Binder design against an alphaproteobacterial helix-turn-helix protein

The binder covers a mostly helical surface where hydrophobic side chains lie among charged groups and exposed backbone. This surface belongs to the target, a helix-turn-helix domain-containing protein from Alphaproteobacteria.

Target sequence: MDGAVARAVKLINDGALDAESVVSLAMRLGISSRHLARLFERYVGATPRQLAKTLRVQRAKRLLDAGGRTMTDIAFQAGFGSLRRFNAAFAEFYGRAPSSLRAKKNRG

Starting minibinder, 66 residues: MDEEEKYRFLSFQLILFLMGFGESREKVEEYVKKSSLKEIKEKLRKLLKEFPGYPFKKFRKYVEEE

Structure prediction before any mutation:
């Protein structure tokens, strides 16, 4: 695995793209944003922002399964900037609303 | 994509999935290193059922071949 890609994935998983641009992330890694994009296309099959969204959705799913949080709390703890963005991303990835995956607990 | 490239690509996809659920990178890399291509495909198939909206369609093709 390319070391730059591994470092980028770790930084994104730690929330890097929540507050900074892809250009800024590439600079921290010592490469151009074009090079970072090319590495992601080749080794990840998605853009850095798509990866960030994926990781946020995965984090949200884990929080949802753990229970005891409102949808608003889940959204912000997962790294979304709004409940609307959380709902949209979650539905895109799971094909249904977050509340429907919690149907067993009826927190919908 | 030949079998070796397929193994590397799918291994990375599995690492990404498992790290996203909070697994340590060292644990995930060790698990993947011990796994065959067939075992990695099977694990990815199970994860895709849990996460059906995953947007990286290229690897989905490779896990659905068997």
């Amino acid at each position: 695995m390319d070391g730059a890609v591994a470092r980028a994935v770790k930084l994104i998983n730690d929330g890097a793209l929540d507050a900074e641009s892809v250009v800024s992330l590439a600079m921290r890694l010592g490469i151009s944003s074009r090079h970072l994009a090319r590495l992601f296309e080749r080794y990840v099959g998605a853009t850095p922002r798509q990866l960030a969204k994926t990781l946020r959705v995965q984090r949200a799913k884990r929080l949802l399964d753990a229970g005891g949080r409102t949808m608003t709390d889940i959204a912000f703890q997962a790294g979304f900037g709004s409940l609307r963005r959380f709902n949209a991303a979650f539905a895109e990835f799971y094909g249904r609303a977050p509340s429907s995956l919690r149907a067993k607990k009826n927190r919908g | 994509m030949d079998e070796e490239e397929k193994y590397r690509f799918l291994s990375f996809q599995l690492i990404l999935f498992l790290m996203g659920f909070g697994e340590s990178r060292e644990k995930v890399e060790e698990y993947v290193k011990k796994s065959s291509l067939k075992e990695i495909k099977e694990k990815l198939r199970k994860l895709l059922k849990e996460f059906p909206g995953y947007p990286f369609k290229k690897f989905r093709k490779y896990v659905e071949e068997e």

However plausible, the structures and binding effects described here are computed, not measured.

What does F51M do in a loop of the starting binder?

Prediction: Predicted affinity increases, making this variant the current lead. Phe51 rests against target Tyr94, whereas Met51 also reaches target Val57, Gln58 and Phe93. A flexible chain probably fits this patch better than a rigid ring.

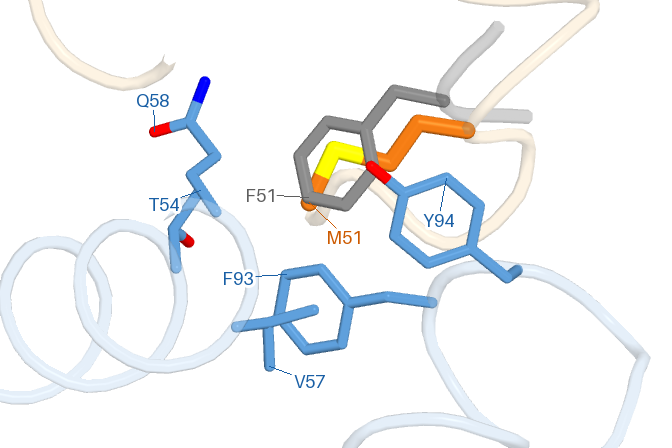
F51M near target Val57, Gln58, Phe93 and Tyr94, with the old side chain gray, the new one orange and target residues blue. Throughout, dashed lines are the polar contacts of just the one model drawn; a bond that most other predictions lack is treated as absent in the text.

What follows from adding D2S, L16I and F56Y?

Prediction: Predicted affinity is essentially unchanged, and the lead stays. In the binder's first helix, Ile16 keeps leucine's contact with target Val9 and adds Val44. Loop residue 56 trades contact with target Gly45 for a hydrogen bond to Thr54. Binder position 2 has no lasting contact either way.

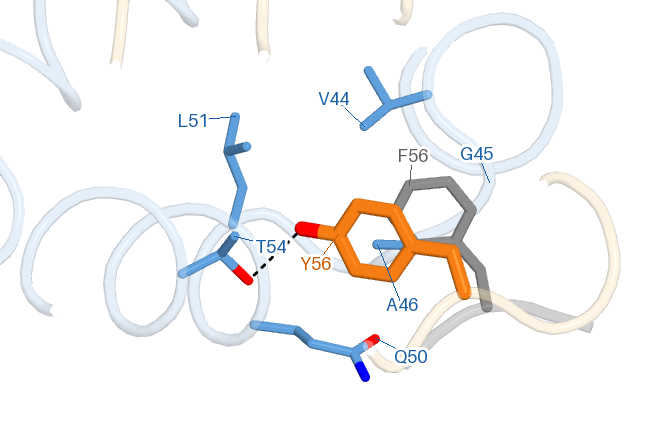
F56Y beside target Gly45, Ala46 and Thr54.

What if L16I and F56Y come with K58R instead?

Prediction: Predicted affinity rises, and all three are kept. In the binder's fourth helix, Lys58 only grazes target Arg42, while Arg58 hydrogen-bonds to the backbone of target Glu41 and Arg42. Binder Ile16 again adds target Val44, though Tyr56 has no settled contact here. Arginine's multiple donors may help, but its effect is not isolated.

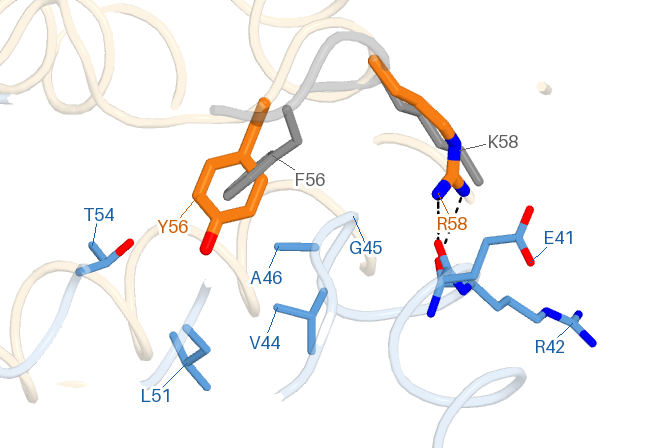
F56Y and K58R with target Glu41, Arg42, Ala46 and Thr54.

How do I15V, R25E and Y54F fare together?

Prediction: Predicted affinity falls, so none is kept. In the binder's second helix, residue 25 exchanges contact with target Ala6 for a salt bridge to Lys10. Loop residue 54 keeps target Thr54 and adds Phe93, while binder Met51 loses target Val57 and Gln58. Binder position 15 never holds the target, so shortening it might disturb internal packing.

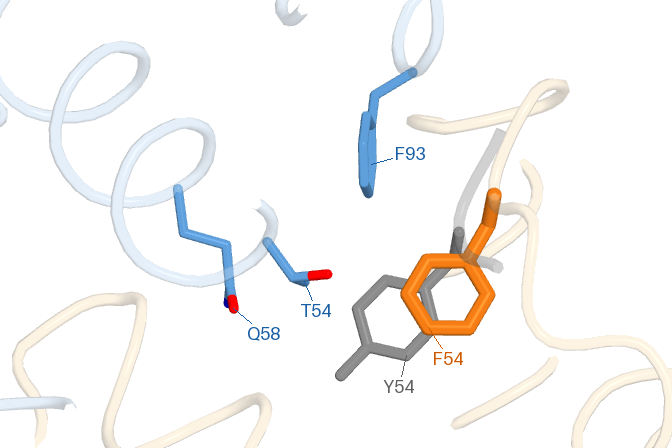
Y54F near target Thr54, Gln58 and Phe93.

And R25E and Y54F combined with Q13N?

Prediction: Predicted affinity increases, and this variant becomes the current lead. In the binder's first helix, the shorter Asn13 keeps glutamine's hydrogen bonds to the backbone of target Tyr43 and Val44. Binder Glu25 again pairs with target Lys10, and residue 54 moves from target Thr54 to Phe93. The contrast with the previous variant suggests that Q13N helps, I15V hurts, or both.

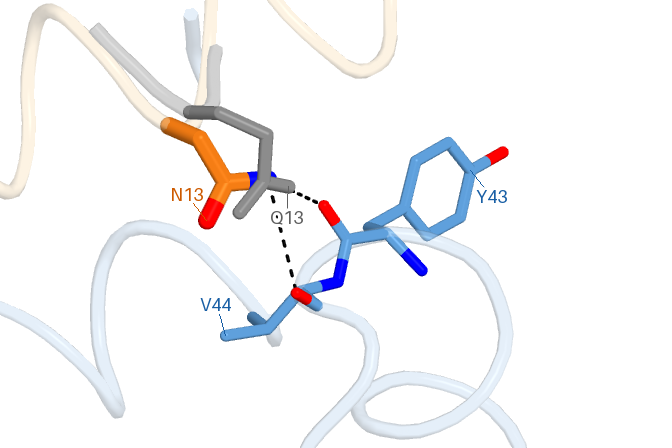
Q13N beside target Tyr43 and Val44.

What does E50R do in the binder's third helix?

Prediction: Predicted affinity decreases, and Glu50 stays. The glutamate only brushes target Lys61 and Tyr94. Arginine brings a positive charge close to that lysine, so repulsion is the likely cost.

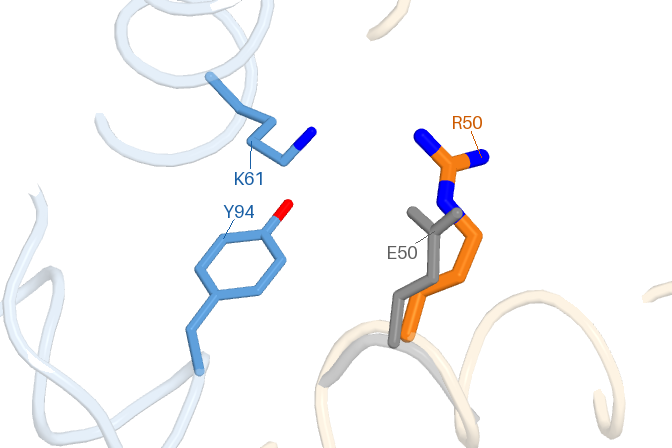
E50R near target Lys61 and Tyr94.

How does the current lead respond to F9Y with E29W?

Prediction: Its predicted affinity falls, and the pair is dropped. In the binder's first helix, Tyr9 gains a hydrogen bond to the backbone of target Val44 but loses phenylalanine's contact with Gly45. In the second, Trp29 gives up glutamate's hydrogen bond to the backbone of target Met1. Either mutation could be responsible.

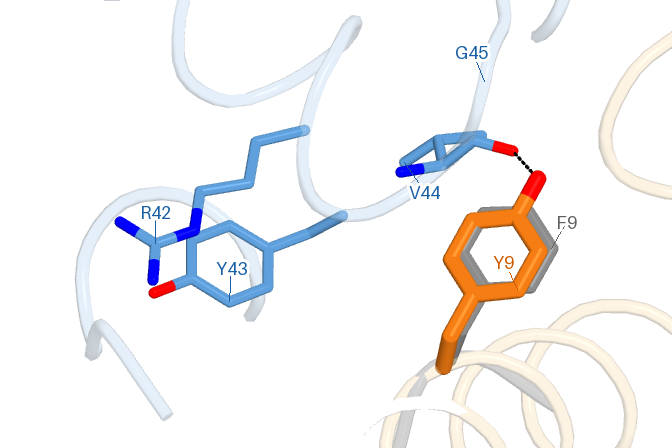
F9Y alongside target Tyr43, Val44 and Gly45.

What about N13H and G20P, both in the first helix?

Prediction: Predicted affinity decreases, leaving the lead unchanged. Binder His13 retains the hydrogen bond to target Val44 but loses the one to Tyr43. Pro20 presses against target Leu55, Gln58 and Arg59, which glycine merely skims, and binder Phe17 loses its backbone hydrogen bond to that glutamine. Proline may also strain the helix.

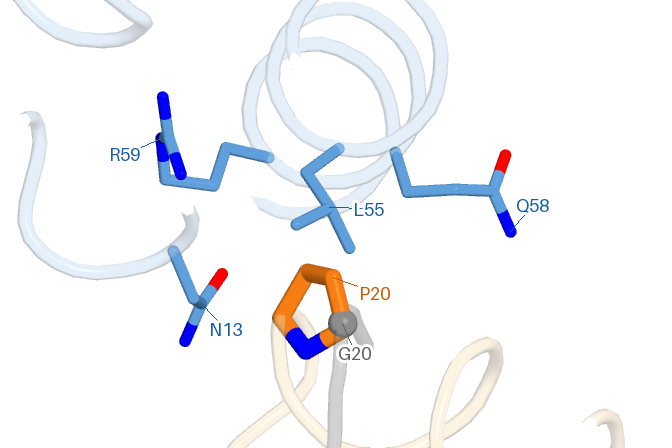
G20P near target Leu55, Gln58 and Arg59.

What does G20Y do alone?

Prediction: Predicted affinity falls, so glycine remains. The ring reaches target Val9, Asn13 and Leu55, but binder Ile16 loses target Val44, and binder Phe17 again loses its bond to target Gln58. Both replacements suggest that bulk here displaces neighbouring contacts.

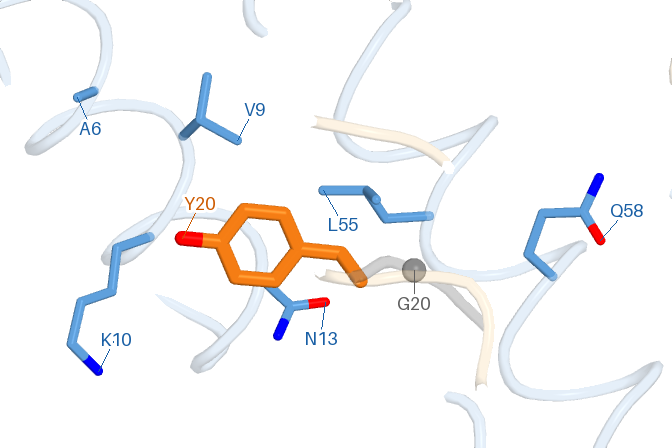
G20Y among target Val9, Asn13, Leu55 and Gln58.

What happens when N13H is paired with E25R?

Prediction: Predicted affinity falls sharply, and neither is kept. Binder His13 again lacks the bond to target Tyr43, while Arg25 forfeits the salt bridge to target Lys10. Losing both polar anchors plausibly outweighs a new salt bridge between binder Glu5 and target Arg42.

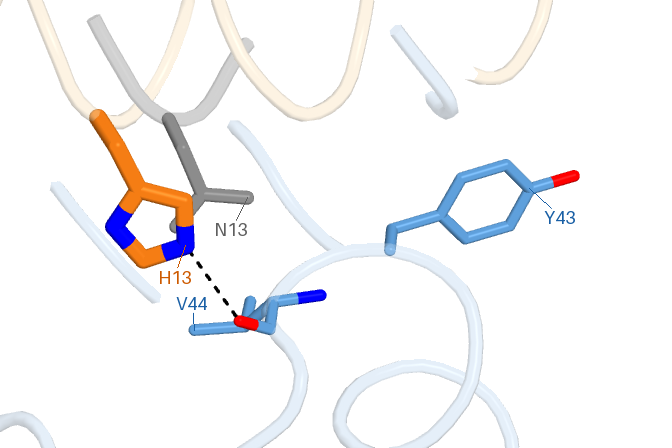
N13H beside target Tyr43 and Val44.

How does the loop mutation Y56F fare?

Prediction: There is a large decrease in predicted affinity, so tyrosine stays. In the current lead, Tyr56 lies against target Ala46 and hydrogen-bonds to target Thr54 and the Gln50 backbone. Phenylalanine holds none of these contacts, suggesting that the hydroxyl anchors the ring.

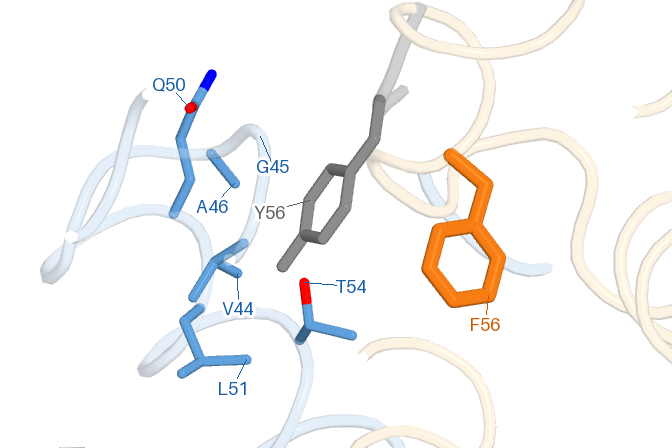
Y56F near target Ala46, Gln50 and Thr54.

And Y56D at the same position?

Prediction: Predicted affinity decreases steeply, and the lead stands. Aspartate touches only target Gly45. Though polar, it seems too short to reach tyrosine's hydrogen-bond partners.

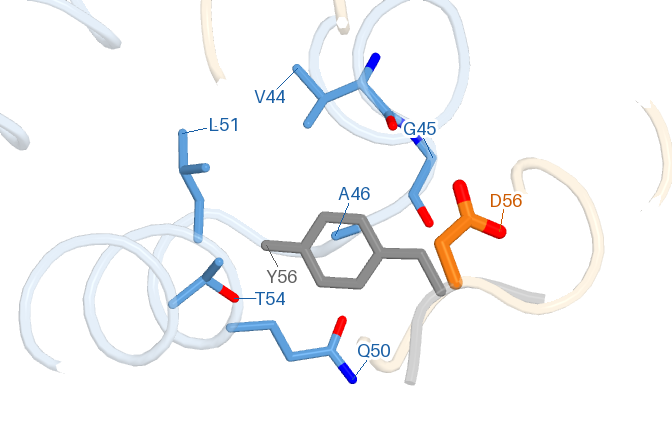
Y56D with target Gly45, Gln50 and Thr54.

What comes of combining E50K, M51F and F59M?

Prediction: Predicted affinity falls a long way, and all three are discarded. Binder Lys50 only skims target Tyr94, Phe51 meets target Phe93 and Tyr94 as methionine does, and binder position 59 remains without stable contact. Binder Tyr56 loses its bond to target Gln50, and binder Phe12 loses target Met1. These shifts only partly explain so large an effect.

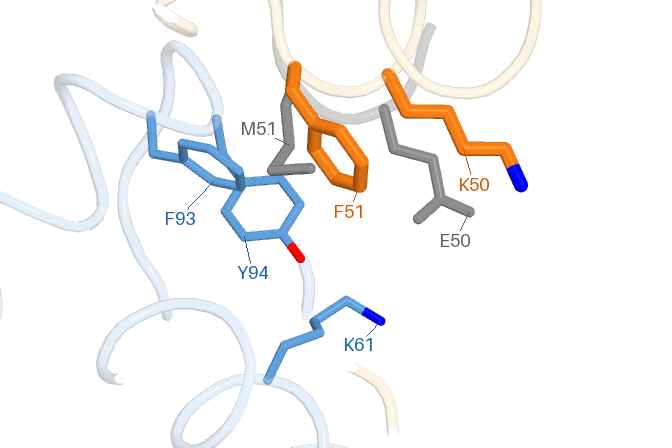
M51F and E50K near target Lys61, Phe93 and Tyr94.

What do two added hydroxyls, F21Y and F54Y, bring?

Prediction: Predicted affinity decreases, so both phenylalanines stay. In the binder's first helix, Tyr21 gains a hydrogen bond to target Tyr94 but loses Lys61. Binder residue 54 slips from target Phe93 back to Thr54. The new bond may not repay the lost packing.

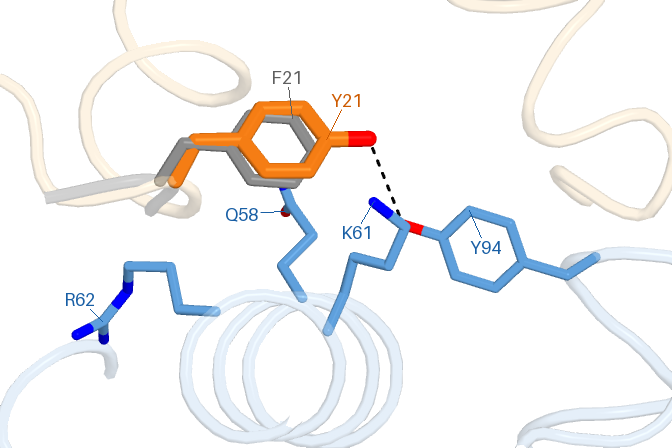
F21Y among target Gln58, Lys61 and Tyr94.

What is the effect of Y31W in the second helix?

Prediction: Predicted affinity rises, and tryptophan is carried forward. Neither side chain makes lasting target contact, and binder Phe12 and Ile16 even lose some packing. The contacts do not explain the gain.

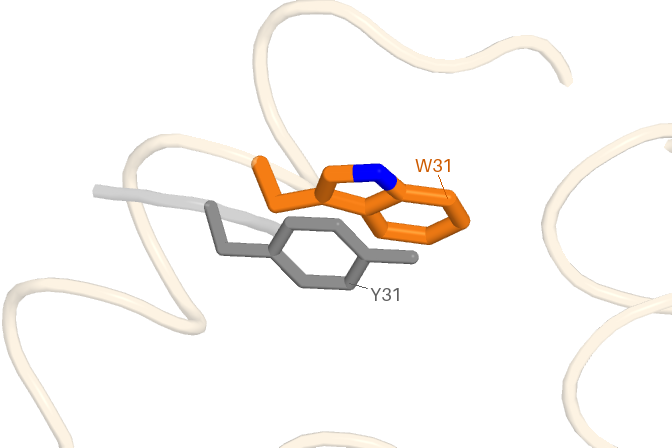
Y31W, with no target residue near enough to draw.

What about Y62I and V63A in the fourth helix?

Prediction: With both, predicted affinity increases, and they are kept. Neither position engages the target steadily before or after, so any benefit of the smaller side chains is presumably indirect.

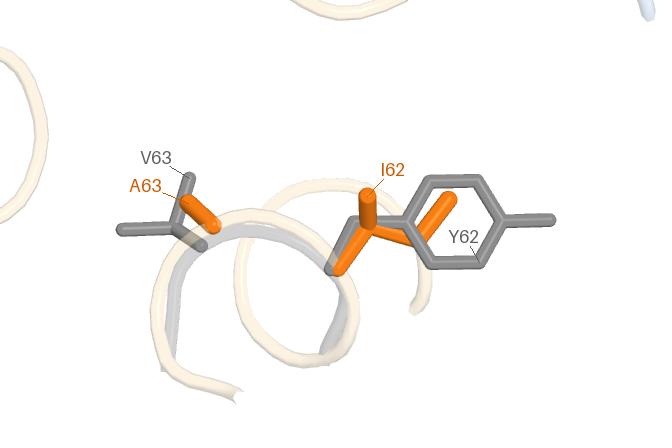
Y62I and V63A, with no target residue close enough to show.

This last variant is the best overall, with predicted affinity far above that of the starting binder.

Final sequence: MDEEEKYRFLSFNLIIFLMGFGESEEKVEEWVKKSSLKEIKEKLRKLLKEMPGFPYKRFRKIAEEE

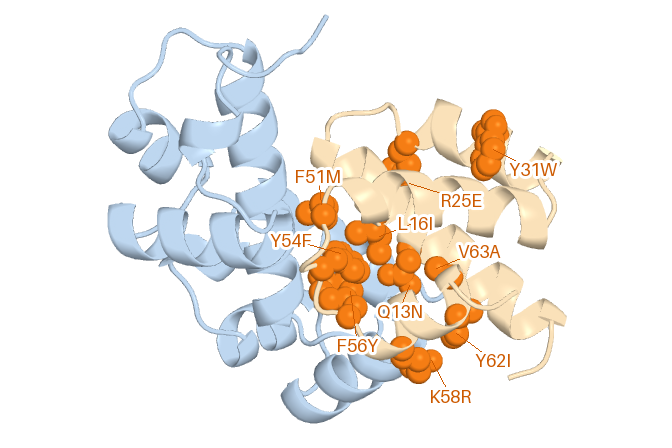
The final complex, with the target pale blue, the binder pale orange and side chains that differ from the start as orange spheres.

What does this target want from a binder?

The predictions favor a hydrophobic first-helix face, with binder Phe9, Phe12 and Ile16 covering the target around Val5, Val9, Tyr43 and Val44, and binder Phe21 against target Gln58 and Lys61. In the binder's loop, flexible Met51 and nonpolar Phe54 suit target Phe93 and Tyr94.

They also favor well-placed polar groups. The clearest is binder Tyr56, whose hydroxyl reaches target Gln50 and Thr54. Support comes only from combined mutations for a short amide at binder position 13 and arginine at 58, both bonding to target backbone, and for an acid at 25 facing target Lys10.

The predictions discourage bulk at binder position 20, positive charge at 50, and phenylalanine or aspartate at 56. A new contact is worth judging against the ones it displaces.